# Mutational analysis of a minibinder against ALKBH7

The target is ALKBH7, the mitochondrial alpha-ketoglutarate-dependent dioxygenase alkB homolog 7. The binding site lies mostly on its loops, with an edge contributed by strands, and mixes aromatic and charged side chains. The binder is a helical protein of 73 residues.

Target sequence: AGLALWPGFLSAREEAGLARELEPLLRRQRYQPQHWDRAIHGYRETEKSQWSQESLAILQRVWDTAFPPGVPQLSLVHVLDLEKSGYIKPHVDSVKFCGCTIAGLSLLSASVMRLVSEKTPEDWVELLLEPRSLYILRGPARYEFTHEILRDEESFFDGRKVPRERRVSVVCRNLPAPPTLT

Starting binder: MKDFDVDFDALTNEEKEYAVFLIRVGLGSGKLTMKQVKQIALKNDTIKTDKQKKAILEFIDWQADIFGLSDEQ

Predicted complex (target, then binder):
């Protein structure tokens, strides 16, 4: 409920173009062992608002596919680079400070995202996030399930090993509904 | 940047999330200056001690720098 996956959302050319545009920004950062949120490990990150025309066209497709009309577009797009040993622990994005929809492009390598119901942990699902895919989290998937990116030791999909390698994600979010605590 | 010397244990995760939110929606959009972001963050009810105030201001500077926004205000 509220979970969508679009394999092959990007062409290989589009993936290469995005990766090329992002690499200079990412190289300025060192990989960190742990993010301040304590969920993300083995990572570097940036937020980017100004994009080439080619990348902006890709992002507009993401926005058109994922976000309801009339919701303000967040101008900064989150870019997260996980090294081979990197992973993300189960978490729910901030209810107060993040909007109702999360849409993420996966670049460079495949990984497994696991979503687990907070109320009923027996209710879970795994997604294979192949390069060039788009995932979308809304509704229960956004608010009632934790999501994680499995570390290499746990990285299996449908019984088959999905080796972790460097992974870059481009994550678009909308704004939270009012009221927001100030 | 040297992460070893940064200790943000004085701040809760919610306080950090709020600061990042202010940077994204205010500073990143150009609607707020860095000074305004800092002023808003300091007015948070849970930021009371001098240690917390120092930490939130340093955290904002750090995050803005990672986002490529640190020299705009």
């Amino acid at each position: 409920a509220g979970l969508a996956l679009w394999p092959g959302f990007l062409s290989a050319r589009e993936e290469a173009g995005l990766a090329r545009e992002l690499e200079p920004l990412l190289r300025r950062q060192r990989y960190q062992p742990q993010h301040w949120d304590r969920a993300i490990h083995g990572y570097r990150e940036t937020e980017k608002s100004q994009w080439s025309q080619e990348s902006l066209a890709i992002l507009q497709r993401v926005w058109d596919t994922a976000f309801p009309p009339g919701v303000p577009q967040l101008s900064l797009v989150h870019v997260l680079d996980l090294e081979k040993s990197g992973y993300i622990k189960p978490h729910v994005d901030s209810v107060k400070f993040c909007g109702c929809t999360i849409a993420g492009l996966s670049l460079l390598s495949a990984s497994v995202m696991r979503l687990v119901s907070e109320k009923t942990p027996e209710d879970w699902v795994e997604l294979l996030l192949e390069p060039r895919s788009l995932y979308i989290l809304r509704g229960p998937a956004r608010y009632e399930f934790t999501h994680e990116i499995l570390r290499d030791e746990e990285s299996f999909f449908d019984g088959r090993k999905v080796p972790r390698e460097r992974r870059v994600s481009v994550v678009c979010r909308n704004l939270p509904a009012p009221p927001t605590l100030t | 940047m040297k992460d070893f010397d940064v200790d943000f244990d004085a701040l809760t995760n919610e306080e950090k999330e709020y600061a990042v939110f202010l940077i994204r929606v205010g500073l990143g959009s150009g609607k707020l200056t860095m000074k305004q972001v800092k002023q808003i963050a300091l007015k948070n009810d849970t930021i009371k001690t001098d240690k917390q105030k120092k930490a939130i201001l340093e955290f904002i500077d750090w995050q803005a720098d990672i986002f490529g926004l640190s020299d705009e205000q």

All structures and binding changes described here are computed for each variant, not measured.

Initially, binder helix 1 lies against the target's Trp36 and Phe97, forming salt bridges to its Lys96 and Glu47. Helix 3 meets the same tryptophan and the target strand from Glu45 to Glu47. Every mutation is in the binder, and each trial is compared with the current lead, the best design up to that point.

## 1. D9E + Y18D

With D9E + Y18D introduced, predicted affinity for the target falls. In the lead, the binder's loop residue Asp9 pairs with target Arg38, and Tyr18 in helix 1 rests against target Phe97. The variant cannot be placed reliably, so its contacts are unknown. Glutamate preserves the charge at position 9, which makes the exchange of an aromatic ring for a carboxylate at 18 the likelier cause. The starting design is retained.

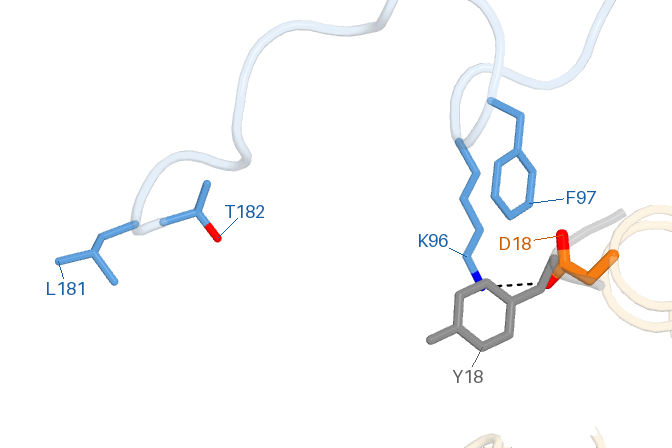
Y18D near target Lys96, Phe97 and Leu181, with the old side chain in gray, the new one in orange and target residues in blue. These views use one predicted model apiece and draw its polar contacts as dashes; the description keeps to bonds found in a majority of the models.

## 2. E14K + Y18W

Our model estimates that E14K + Y18W greatly diminishes binding, and the pair is discarded. No dependable binding geometry emerges. Lysine at helix 1 position 14 would replace the salt bridge to target Lys96 with two like charges, while tryptophan may be too bulky beside target Phe97. Either could account for the loss.

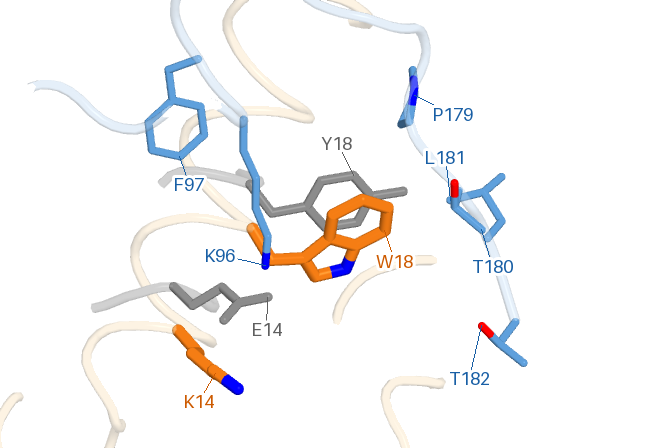
Y18W and E14K with target Lys96, Phe97 and Pro179 to Thr182.

## 3. N13L + E72Q

Per the model, N13L + E72Q probably enhances recognition of the target. Binder Asn13, in helix 1, only grazes target Trp36 and Asp37, whereas leucine lies against both. Binder Gln63 also gains a hydrogen bond to that tryptophan. Loop position 72 has no lasting contact before or after, so the closer fit at 13 is the more plausible explanation. Both mutations enter the current lead.

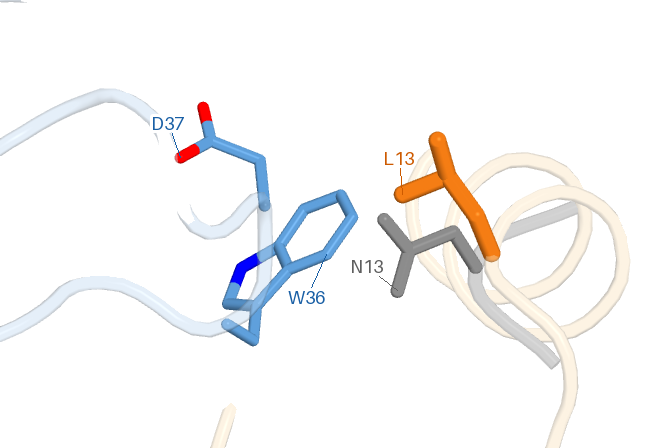
N13L beside target Trp36 and Asp37.

## 4. F4N + S29E + D45P

Predicted affinity for the F4N + S29E + D45P variant goes up, and all three mutations are carried forward. Binder Ser29, in helix 1, makes no stable contact, but the longer glutamate reaches target Ser75 and hydrogen-bonds to its side chain and backbone. Binder Val25 additionally meets target Leu175. The new polar anchor probably contributes, although loop positions 4 and 45, both without steady contacts here, could act indirectly.

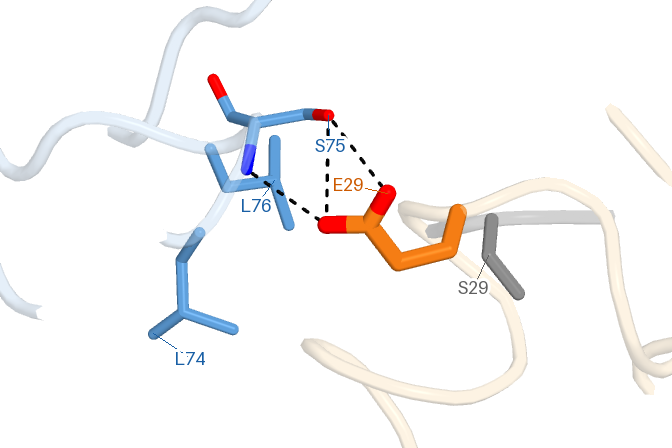
S29E with target Leu74, Ser75 and Leu76.

## 5. L13Q + K16L + N44Y

Under L13Q + K16L + N44Y, the modelled interface becomes neither stronger nor weaker. Binder Gln13 trades packing on target Trp36 for a hydrogen bond to its backbone. Leu16, also in helix 1, keeps the lysine's contact with that tryptophan while removing a positive charge near target Arg38. The binder's loop residue Tyr44 merely brushes target Lys96 and Phe97.

Other contacts rearrange: binder Glu17 gains a hydrogen bond to target Ser94, but binder Val25 leaves target Leu175 and binder Gln63 loses its hydrogen bond. Gains and losses may cancel, and the current lead stands.

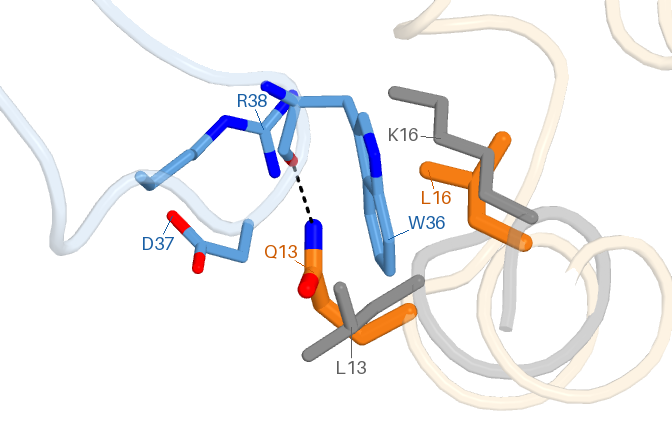
L13Q and K16L with target Trp36, Asp37 and Arg38.

## 6. F21Y + F59Y

Computationally, the binder carrying F21Y + F59Y binds far less favorably than the current lead and is set aside. Binder Phe21, in helix 1, normally contacts target Phe97 and Pro176, and Phe59, in helix 3, contacts target Trp36. The variant has no trustworthy position on the target. Each mutation adds a hydroxyl, which is costly if buried without a partner, but this trial cannot show which is responsible.

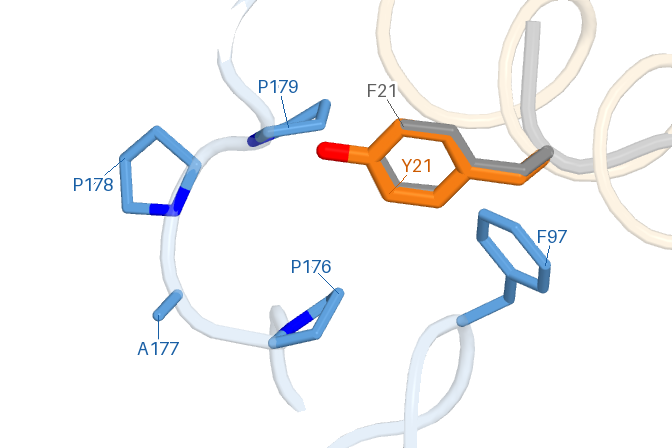
F21Y with target Phe97 and Pro176 to Pro179.

## 7. F21I + E29D + F59L

With F21I + E29D + F59L introduced, predicted affinity drops sharply, and the mutations are rejected. The complex is too uncertain to interpret. Smaller aliphatic side chains at binder positions 21 and 59 may cover target Phe97 and Trp36 less well than flat rings do, and the shorter aspartate may fall short of target Ser75.

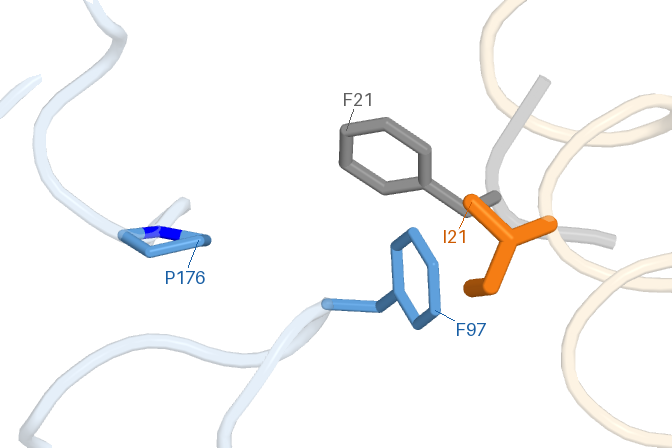
F21I beside target Phe97 and Pro176.

## 8. L13F + E17G + G28V

Our model estimates that L13F + E17G + G28V severely weakens binding, so the current lead is kept. No convincing complex is obtained. Glycine removes the binder side chain that spans target Trp36 and Phe97, and it tends to destabilize helices. Added bulk elsewhere in helix 1 could also interfere, at position 13 beside target Trp36 or at 28 beside target Leu76.

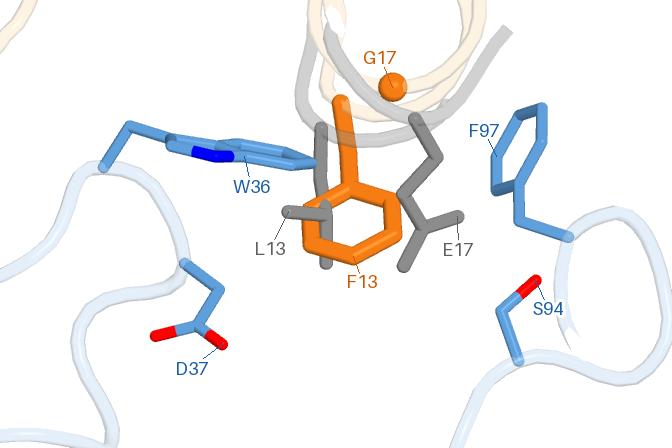
L13F and E17G with target Trp36, Asp37, Ser94 and Phe97.

## 9. L13Q + E17L + F21Y

Per the model, L13Q + E17L + F21Y probably improves recognition, and this variant becomes the current lead. Binder Gln13 again hydrogen-bonds to the backbone of target Trp36. Leu17 retains the contacts with target Trp36 and Phe97 and adds Ser94, placing a nonpolar side chain where a carboxylate lay against two rings. Tyr21 keeps target Phe97 and Pro176 and extends to Pro179.

No mutation can be credited alone. Tyrosine is nevertheless accommodated at 21 here, which shifts suspicion for trial 6 toward F59Y.

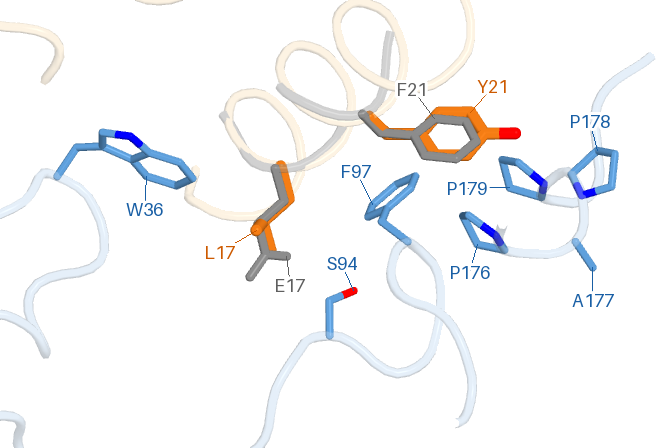
F21Y and E17L with target Trp36, Ser94, Phe97 and Pro176 to Pro179.

## 10. N44Y + I66L

Predicted affinity for the N44Y + I66L variant rises, and both mutations are adopted. Binder Asn44 has no persistent contact, whereas tyrosine settles against target Phe97 and Leu181. In helix 3, Leu66 preserves the packing on target Glu45 and the backbone hydrogen bond to Thr46, and also reaches target Gln29.

Broader coverage at both sites plausibly outweighs the loss of binder Val25's contact with target Leu175. Tyr44 hardly engages in trial 5, so its fit appears to depend on the surrounding sequence.

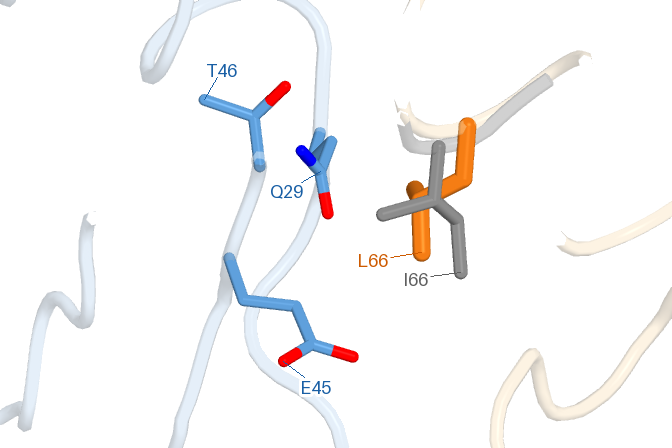
I66L with target Gln29, Glu45 and Thr46.

## 11. R24T + F59Y + L66M

Under R24T + F59Y + L66M, the predicted interface becomes much weaker, and the variant is dropped. Its placement is unreliable. In the lead, helix 1 residue Arg24 forms a salt bridge with target Glu47 and lies along target Leu74 and Leu76. Threonine has neither the charge nor the length to do this. However, the suspect F59Y is also present, and the effect of the flexible methionine at 66 cannot be separated.

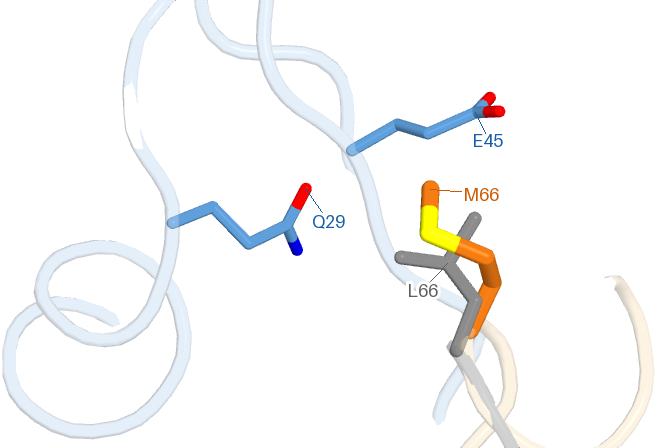
L66M near target Gln29 and Glu45, with the variant superimposed on the earlier design's pose.

## 12. D5N + E29S

Computationally, the binder carrying D5N + E29S binds much worse than the current lead, which is retained. Binder Ser29 scarcely reaches target Ser75, forfeiting the glutamate's hydrogen bonds and its contact with target Leu175. Along helix 1, Leu17, Tyr18 and Tyr21 also lose target Ser94, Leu181 and Pro179, respectively. Since loop position 5 stays clear of the target, this result and trial 4 together suggest that Glu29 anchors the helix.

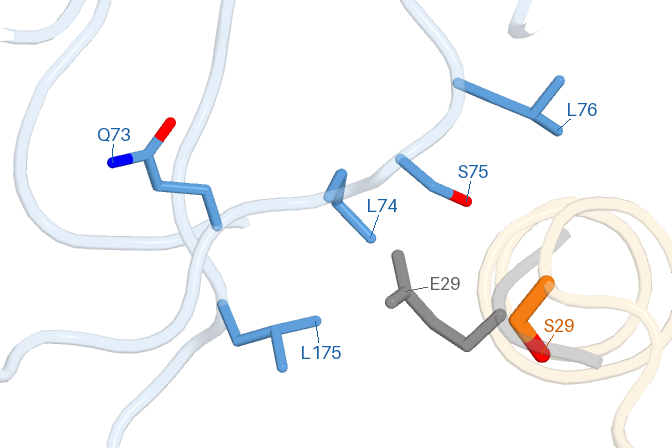
E29S with target Gln73 to Leu76 and Leu175.

## 13. F59Y + W62Y

With F59Y + W62Y introduced, computed affinity falls steeply, and neither mutation is kept. Binder Phe59 and Trp62, both in helix 3, contact target Trp36, but neither tyrosine does so steadily. The binder shifts, and its Gln13 and Leu17 also lose that tryptophan. The original rings probably form part of a nonpolar pocket for it, which an added hydroxyl or a smaller ring could disrupt.

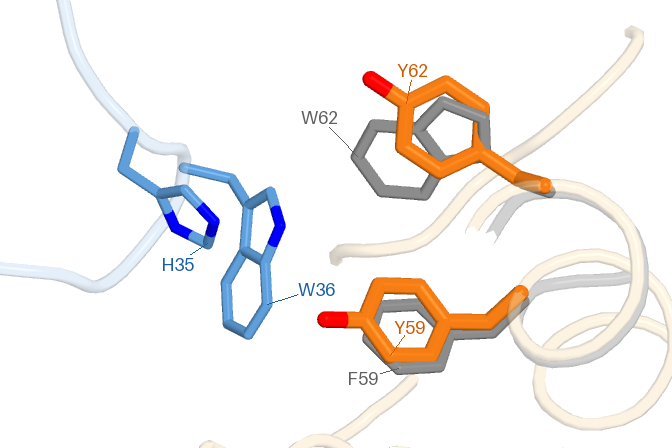
F59Y and W62Y with target His35 and Trp36.

## 14. Q63M + L66V

Our model estimates that Q63M + L66V strongly diminishes binding, so the pair is not adopted. In helix 3, Met63 touches target Trp36 more fully than glutamine does, while the shorter Val66 loses target Gln29. Binder Tyr44 leaves target Phe97, and binder Phe67 exchanges target Thr46 for Leu76. Valine's poor helix propensity may contribute, but these modest contact changes do not fully explain so large a decline.

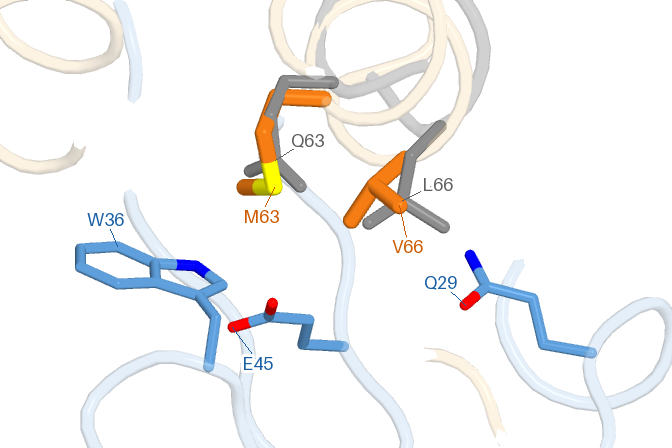
L66V and Q63M with target Gln29, Trp36 and Glu45.

## 15. L17M + M34L

Per the model, L17M + M34L probably leaves recognition intact. Binder Met17 contacts target Trp36, Ser94 and Phe97, just as leucine does, suggesting that either nonpolar side chain suits this space. Position 34, in helix 2, remains away from the target. The current lead is unchanged.

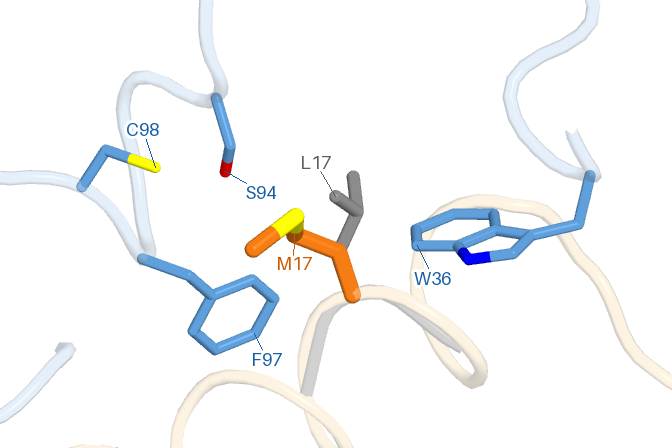
L17M with target Trp36, Ser94, Phe97 and Cys98.

## The final design and the preferences of the site

The best design is that of trial 10, which is predicted to bind far better than the start. It carries F4N + N13Q + E17L + F21Y + S29E + N44Y + D45P + I66L + E72Q.

Final binder: MKDNDVDFDALTQEEKLYAVYLIRVGLGEGKLTMKQVKQIALKYPTIKTDKQKKAILEFIDWQADLFGLSDQQ

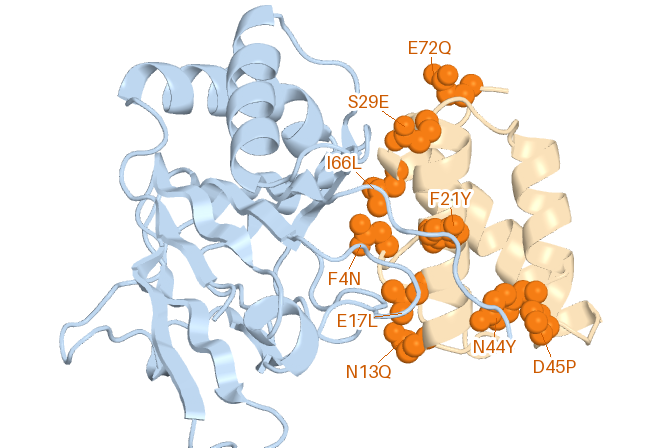
The final complex, with the target in pale blue, the binder in pale orange and side chains that differ from the start as orange spheres.

The predictions favor enclosing two aromatic residues of the target. Its Trp36 is met by binder Phe59, Trp62, Val20 and Lys16, with Gln13 hydrogen-bonding to its backbone. Its Phe97 and nearby Pro176, Pro179 and Leu181 suit aromatic rings at binder positions 18, 21 and 44, all tyrosines in the final design. Leucine or methionine at binder position 17 bridges the two patches.

Around this core, the favored binder has long charged side chains: Glu14 for target Lys96, Arg24 for target Glu47 and Glu29 for target Ser75. Binder Leu66 and Phe67 cover the target strand from Glu45 to Glu47.

Because mutations are tested in groups, the warnings attach to combinations. The predictions disfavor variants that replace binder Phe59 or Tyr18, shorten Glu29 or Arg24, reverse the charge at 14, or place glycine at 17 or valine at 66.